# A nanobody against RecX, swap by swap

The starting design is a nanobody modelled against the regulatory protein RecX from the Microgenomates group, possibly one domain of it.

Target sequence: MNSTHELLLVDAYRLLSRRPQSEKELRTKFQQYGYKKKIEDLLDNINYVVEQLKKEEYIDDKKFADWYVSQRQDFRPRSKRRLTVELTQKGISDEIIEIALEGYNEELVLKKLIEKKKEGYSTEELINYLLGQGFPYDLIKTVL

Starting nanobody: EVQLVESGGGLVQAGGSLRLSCVASGIWTTSIYHAWYRQPPGNERDWVATILSQDPGYADSVKGRFTVSRDNAKNTLYLQMNSLEPEDTATYYCWDFSGDIWGQGTLVTVSS

Here is the predicted structure of the unmutated complex.
Amino acid sequence: MNSTHELLLVDAYRLLSRRPQSEKELRTKFQQYGYKKKIEDLLDNINYVVEQLKKEEYIDDKKFADWYVSQRQDFRPRSKRRLTVELTQKGISDEIIEIALEGYNEELVLKKLIEKKKEGYSTEELINYLLGQGFPYDLIKTVL
Amino acid sequence: EVQLVESGGGLVQAGGSLRLSCVASGIWTTSIYHAWYRQPPGNERDWVATILSQDPGYADSVKGRFTVSRDNAKNTLYLQMNSLEPEDTATYYCWDFSGDIWGQGTLVTVSS
Repeated sequence: MNSTHELLLVDAYRLLSRRPQSEKELRTKFQQYGYKKKIEDLLDNINYVVEQLKKEEYIDDKKFADWYVSQRQDFRPRSKRRLTVELTQKGISDEIIEIALEGYNEELVLKKLIEKKKEGYSTEELINYLLGQGFPYDLIKTVL
Repeated sequence: EVQLVESGGGLVQAGGSLRLSCVASGIWTTSIYHAWYRQPPGNERDWVATILSQDPGYADSVKGRFTVSRDNAKNTLYLQMNSLEPEDTATYYCWDFSGDIWGQGTLVTVSS
């Protein structure tokens, strides 16, 4: 294992200690660092390290998506539309996103968000806020 | 169904110590990526400590006071908490990356 691989791995382990990472997140970090350091054959070195992390099960985009969705359901309520945008930005495929959202109870999440926000909004303001967060109008009507 | 069960929480005075355990009700996966999180009342779940294979990592707020370890023979993840402060009051959860499995939590209350 060469010194470039060791440098990338150490940084990956530090990031992973805090929370799961998507493959795209790690590749983006490695590309930014390698560009700044003018590392030759950067793509090949990144590919090697990323494949090692995947083989050793330190990263897995399906498990990342499942973790991401569960964190947002329990504490930071998000619509399915908002979660889809966020996971796409993290480089998660549409197929994985669809699977990760199969059990997502958007109605329950919407009820939690309404309870949290209702004292600060009129009914019209609340509907507009919830639409802006990506909740479907029909679902909002069902809950209100 | 595989479950994670935390234990060892309770009421403790500031400066005291507790050891939390997380036992799998089945076979731990071959996953080498486990963590402890905590959720203070009314707040989001915060990262506390991780063990990646043999390498522990800690949040700044607990570094030097908390130690994470794993006993594979007992399928148990531990969190040793020393020099506890009132800010450490929270429900503590263990987590396994491979199965994306959370325990039900164990409450730690630190009184002044």

Numbering runs sequentially along each chain, not by an antibody scheme. The binder's Y33 in CDR1, W47 in the framework, and T50 and L52 in CDR2 gather around the end of a target helix, at L16 and S17. In CDR3, W95 lies against target P20 and W67, while F97 meets target P20, I59 and K63. Framework E44 forms a salt bridge with target R76.

All structures here are computed, and every verdict on binding comes from a prediction, not a measurement. Each step alters the best design so far, called the parent.

## S53K and P56I

Both swaps fall in CDR2, where S53 grazes target Y58 and P56 has no lasting contact with RecX. The pair comes out far ahead in the prediction and becomes the parent.

K53 rests against target Y58, while I56 still lacks a steady partner. Hydrogen bonds also appear from binder Y37 to target W67 and from binder S98 to target E57. Lysine's long chain plausibly suits the aromatic ring, but the credit cannot be divided between the swaps.

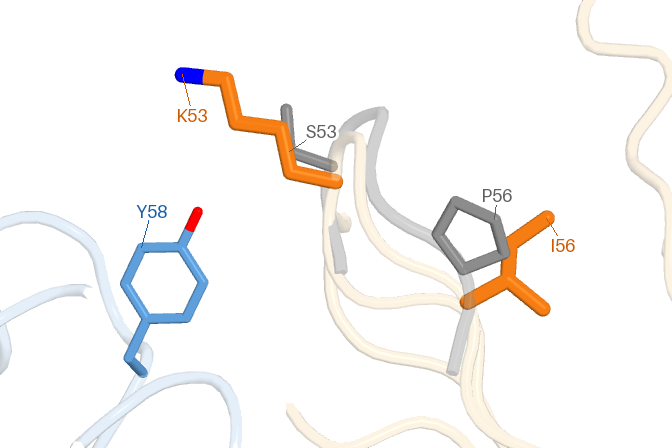
S53K and P56I with target Y58, showing old side chains in gray, new ones in orange and target residues in blue. Throughout, dashed lines are the polar contacts of just the one model drawn; the discussion ignores those that don't recur across predictions.

## S98A

In CDR3, S98 hydrogen-bonds to target E57 and, through its backbone, to target K63. Alanine ranks lower, so serine stays. The backbone bond survives but the bond to E57 does not, suggesting that the hydroxyl is useful beside this acidic residue.

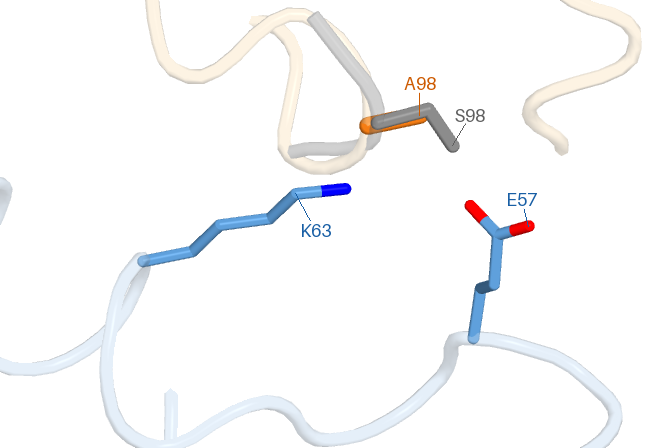
S98A beside target E57 and K63.

## F97V

The binder's F97 lies along the target stretch from E57 to D60 and against K63. With valine here, the design underperforms heavily in silico and is dropped. No reliable binding arrangement emerges. A short, branched side chain probably cannot span the surface that the ring covers.

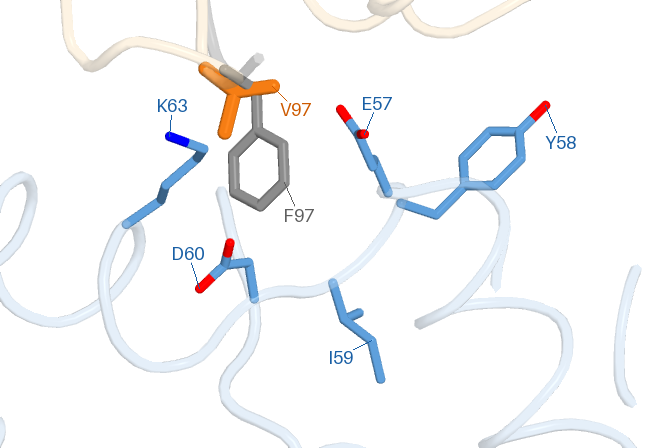
F97V with target E57, Y58, I59, D60 and K63.

## G57N

G57 in CDR2 has no side chain and only brushes target S17. The calculation favors asparagine, which is carried forward.

N57 sits against S17 and hydrogen-bonds to it. Binder K53 also gains packing and a hydrogen bond with target Y13, although binder I32 loosens from target Y58. The likely benefit is a small, neutral amide placed within reach of a polar partner.

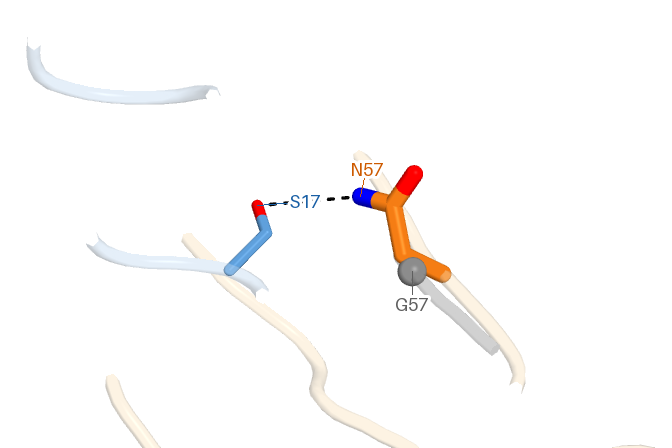
G57N next to target S17.

## D100Q

D100 in CDR3 forms a salt bridge with target K62 and touches target K63 and D66, the latter a like charge. The glutamine variant comes out behind in the prediction, and the parent stands.

Q100 keeps the packing and bonds to the backbone of target W67, but the salt bridge goes, as does binder Y37's bond to W67. Despite new contacts elsewhere, removing the charge seems to cost more than relief from repulsion repays.

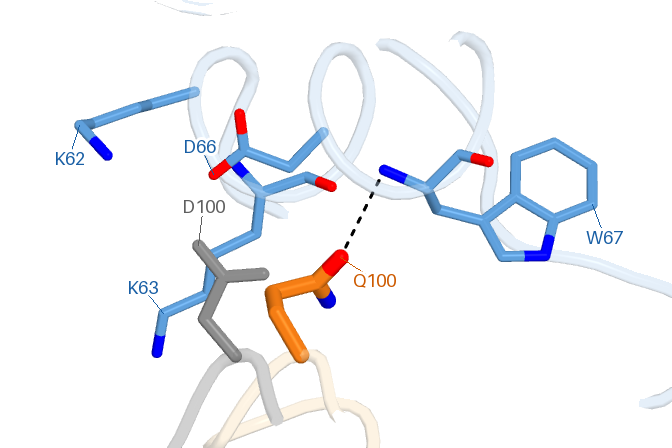
D100Q among target K62, K63, D66 and W67.

## T29P and F97Y

T29 in CDR1 skims target E57, while binder F97 covers the surface around target I59. Together the swaps rank far lower, and neither is kept.

P29 has no stable contact. Y97 hydrogen-bonds to the backbone of target Y58 and D60, but binder D100 loses its salt bridge. The added hydroxyl may displace CDR3, or proline may distort CDR1; this step cannot distinguish the two.

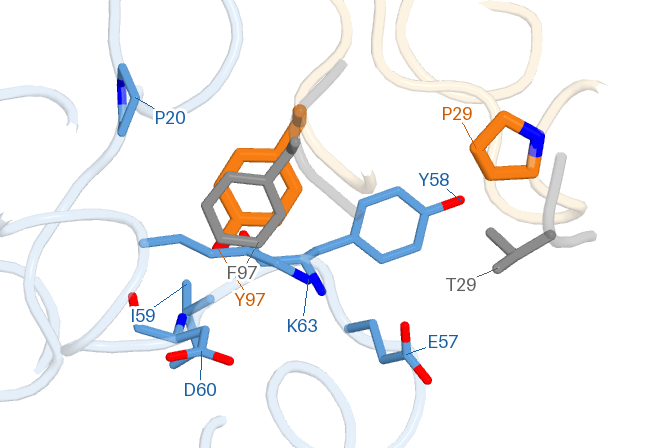
F97Y and T29P with target P20, E57 to D60, and K63.

## N57D

Binder N57, hydrogen-bonded to target S17, is exchanged for an acid of nearly the same shape. The calculation strongly disfavors the swap, and asparagine remains. The variant finds no convincing placement on RecX. Aspartate adds a charge and cannot donate a side-chain hydrogen bond, and either difference could be responsible.

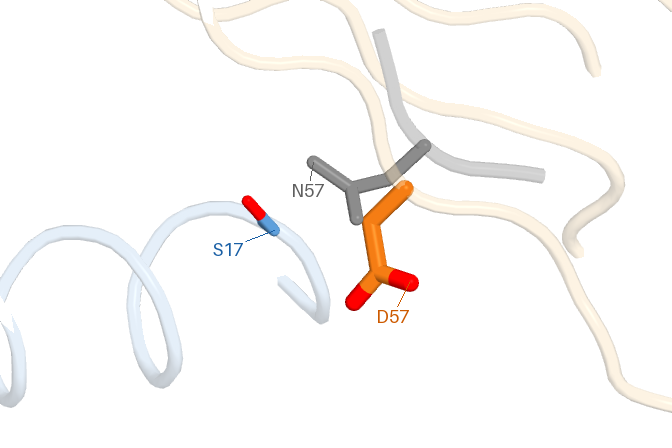
N57D beside target S17.

## K53E

This swap reverses the charge of binder K53, which lies against target Y13 and Y58 and bonds to Y13. Glutamate falls far behind in the prediction and is discarded.

The modelled complex is too uncertain to read. An acid is probably a poor partner for aromatic faces, particularly with the target's acidic E56 in the neighborhood.

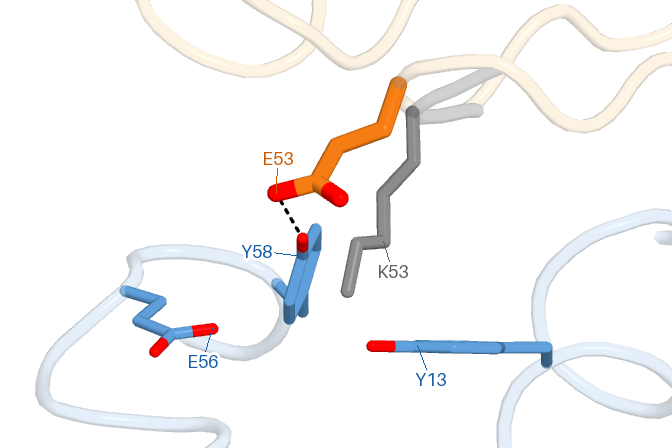
K53E with target Y13, E56 and Y58.

## Y33G

The binder's Y33 touches target L16 and Y58 and hydrogen-bonds to the L16 backbone. Glycine ranks far below the parent, which keeps its tyrosine. No dependable pose is found. Removing the side chain likely leaves a gap in the interface and makes the loop more flexible.

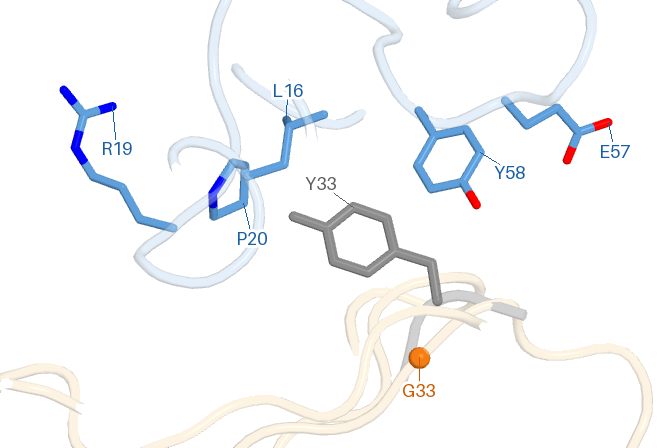
Y33G amid target L16, R19, P20, E57 and Y58.

## N57K

A long, positive side chain replaces binder N57, the partner of target S17. In silico, the variant underperforms by a wide margin and is set aside.

K57 still touches S17 but makes no hydrogen bond. Binder K53 also loses its bond to target Y13, and binder E44 its salt bridge to target R76. Taken with aspartate, this suggests that the site prefers a compact, uncharged polar group.

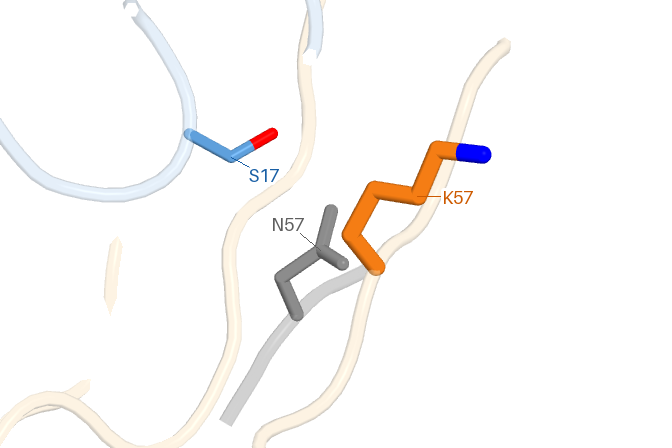
N57K alongside target S17.

## I32L and F97W

Binder I32 makes glancing contact with target Y58, and binder F97 lines the target from E57 to D60 and at K63. The double swap is strongly disfavored by the calculation and goes no further.

L32 remains marginal. W97 reaches target P20 and bonds to the backbone of target E57, but binder D100 loses its hold on target K62, K63 and D66. The larger ring may crowd CDR3, although a cost from leucine cannot be excluded.

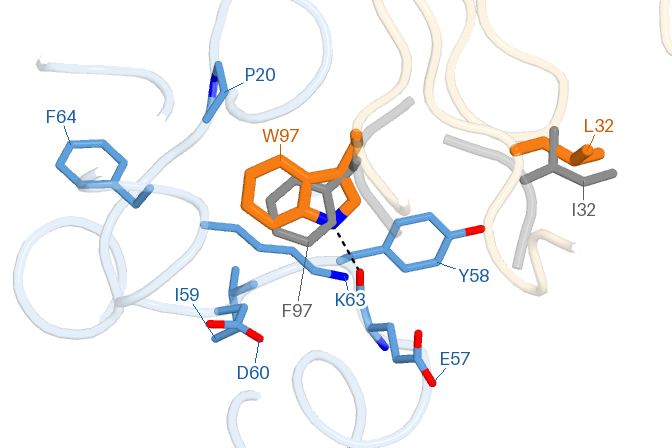
F97W and I32L with target P20, E57 to D60, K63 and F64.

## T29N

Binder T29 sits at the margin, only just reaching target E57. Asparagine comes out far behind in the prediction, so threonine is retained. The variant has no trustworthy pose, a result that so faint a contact does not explain. Threonine may help shape CDR1.

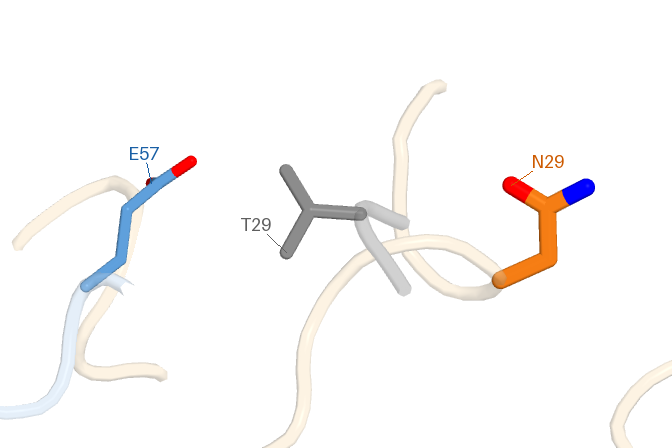
T29N near target E57, with the variant laid onto the parent's pose.

## T50G and S98P

Binder T50 rests on target S17 and bonds to its backbone, while the backbone of binder S98 bonds to target K63. The combination ranks much lower and is not adopted.

No clear binding arrangement is predicted. Glycine removes a contacting side chain, and proline restricts the backbone and removes its amide hydrogen. Either could be to blame.

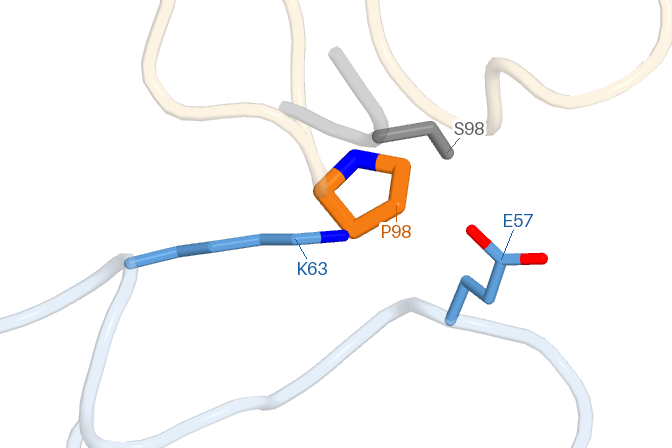
S98P near target E57 and K63, with the variant overlaid on the parent's pose.

## L52V

L52 in CDR2 nestles among target Y13, L16 and Y58. Valine outperforms it in silico and joins the parent.

V52 keeps those partners and adds target S17, and the backbone of binder I32 now bonds to target Y58. Some contacts lapse, including binder T50's bond to S17 and binder E44's salt bridge to target R76. The shorter hydrophobic side chain may let the loops settle closer.

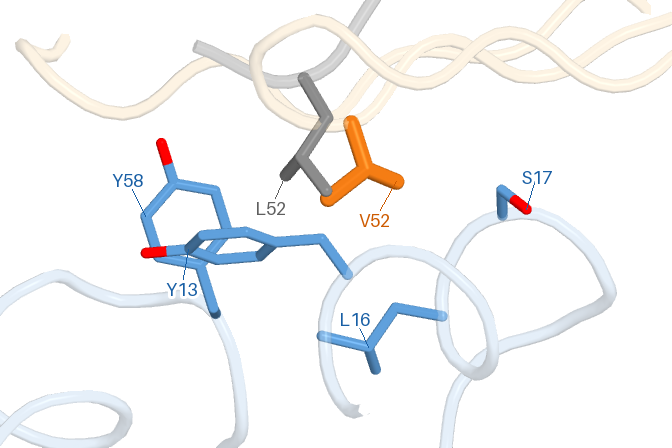
L52V among target Y13, L16, S17 and Y58.

## I32N and D55T

Binder I32 bonds through its backbone to target Y58, and binder D55 leans on target Y13. The variant ranks about level with the parent, which stays in place.

N32 only grazes Y58, T55 maintains the Y13 contact, and binder S31 picks up target E57. These positions may be tolerant, or the effects may cancel.

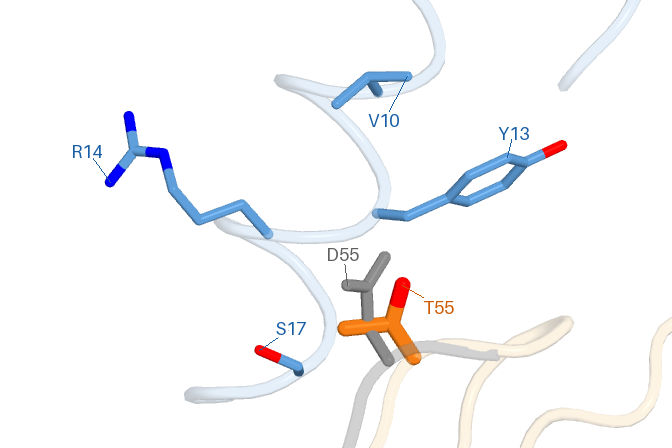
D55T with target V10, Y13, R14 and S17.

## The resulting design

The best design carries L52V, S53K, P56I and G57N. It ranks far above the start, with a confidently predicted interface.

Final sequence: EVQLVESGGGLVQAGGSLRLSCVASGIWTTSIYHAWYRQPPGNERDWVATIVKQDINYADSVKGRFTVSRDNAKNTLYLQMNSLEPEDTATYYCWDFSGDIWGQGTLVTVSS

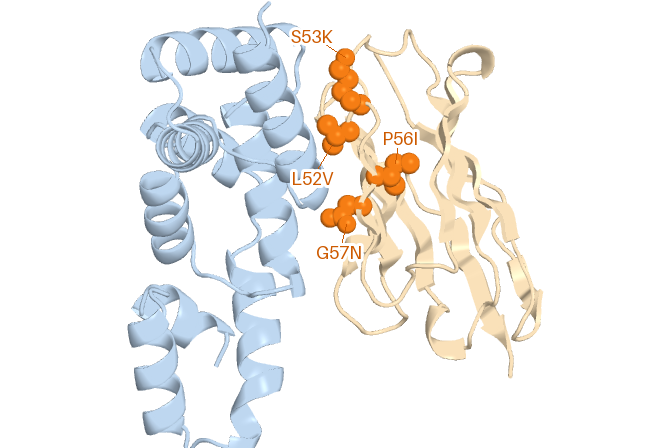
The final complex, with RecX pale blue, the nanobody pale orange and side chains that differ from the start as orange spheres.

## What RecX asks of a binder

The predictions favor close packing around target Y13, L16, S17 and Y58. The binder supplies it with tyrosine at 33, a compact hydrophobic residue at 52 and lysine at 53, whose gain was seen only alongside isoleucine at 56. A neutral amide is preferred at binder position 57, although in the final model it touches S17 without the earlier hydrogen bond.

In CDR3, the calculation prefers phenylalanine at 97 along target E57 to D60, a hydroxyl at 98 for target E57, and an acid at 100 even beside target D66. Binder W95 and Y37 engage target W67, and binder E44 pairs with target K116, but none of these was varied.

The changes to avoid in the binder, by these predictions, are either charge at 57, an acid at 53, loss of the ring at 33 or 97, and asparagine at 29. Larger aromatics at 97, proline at 29 or 98, and glycine at 50 are also suspect, though each was tried only with another swap.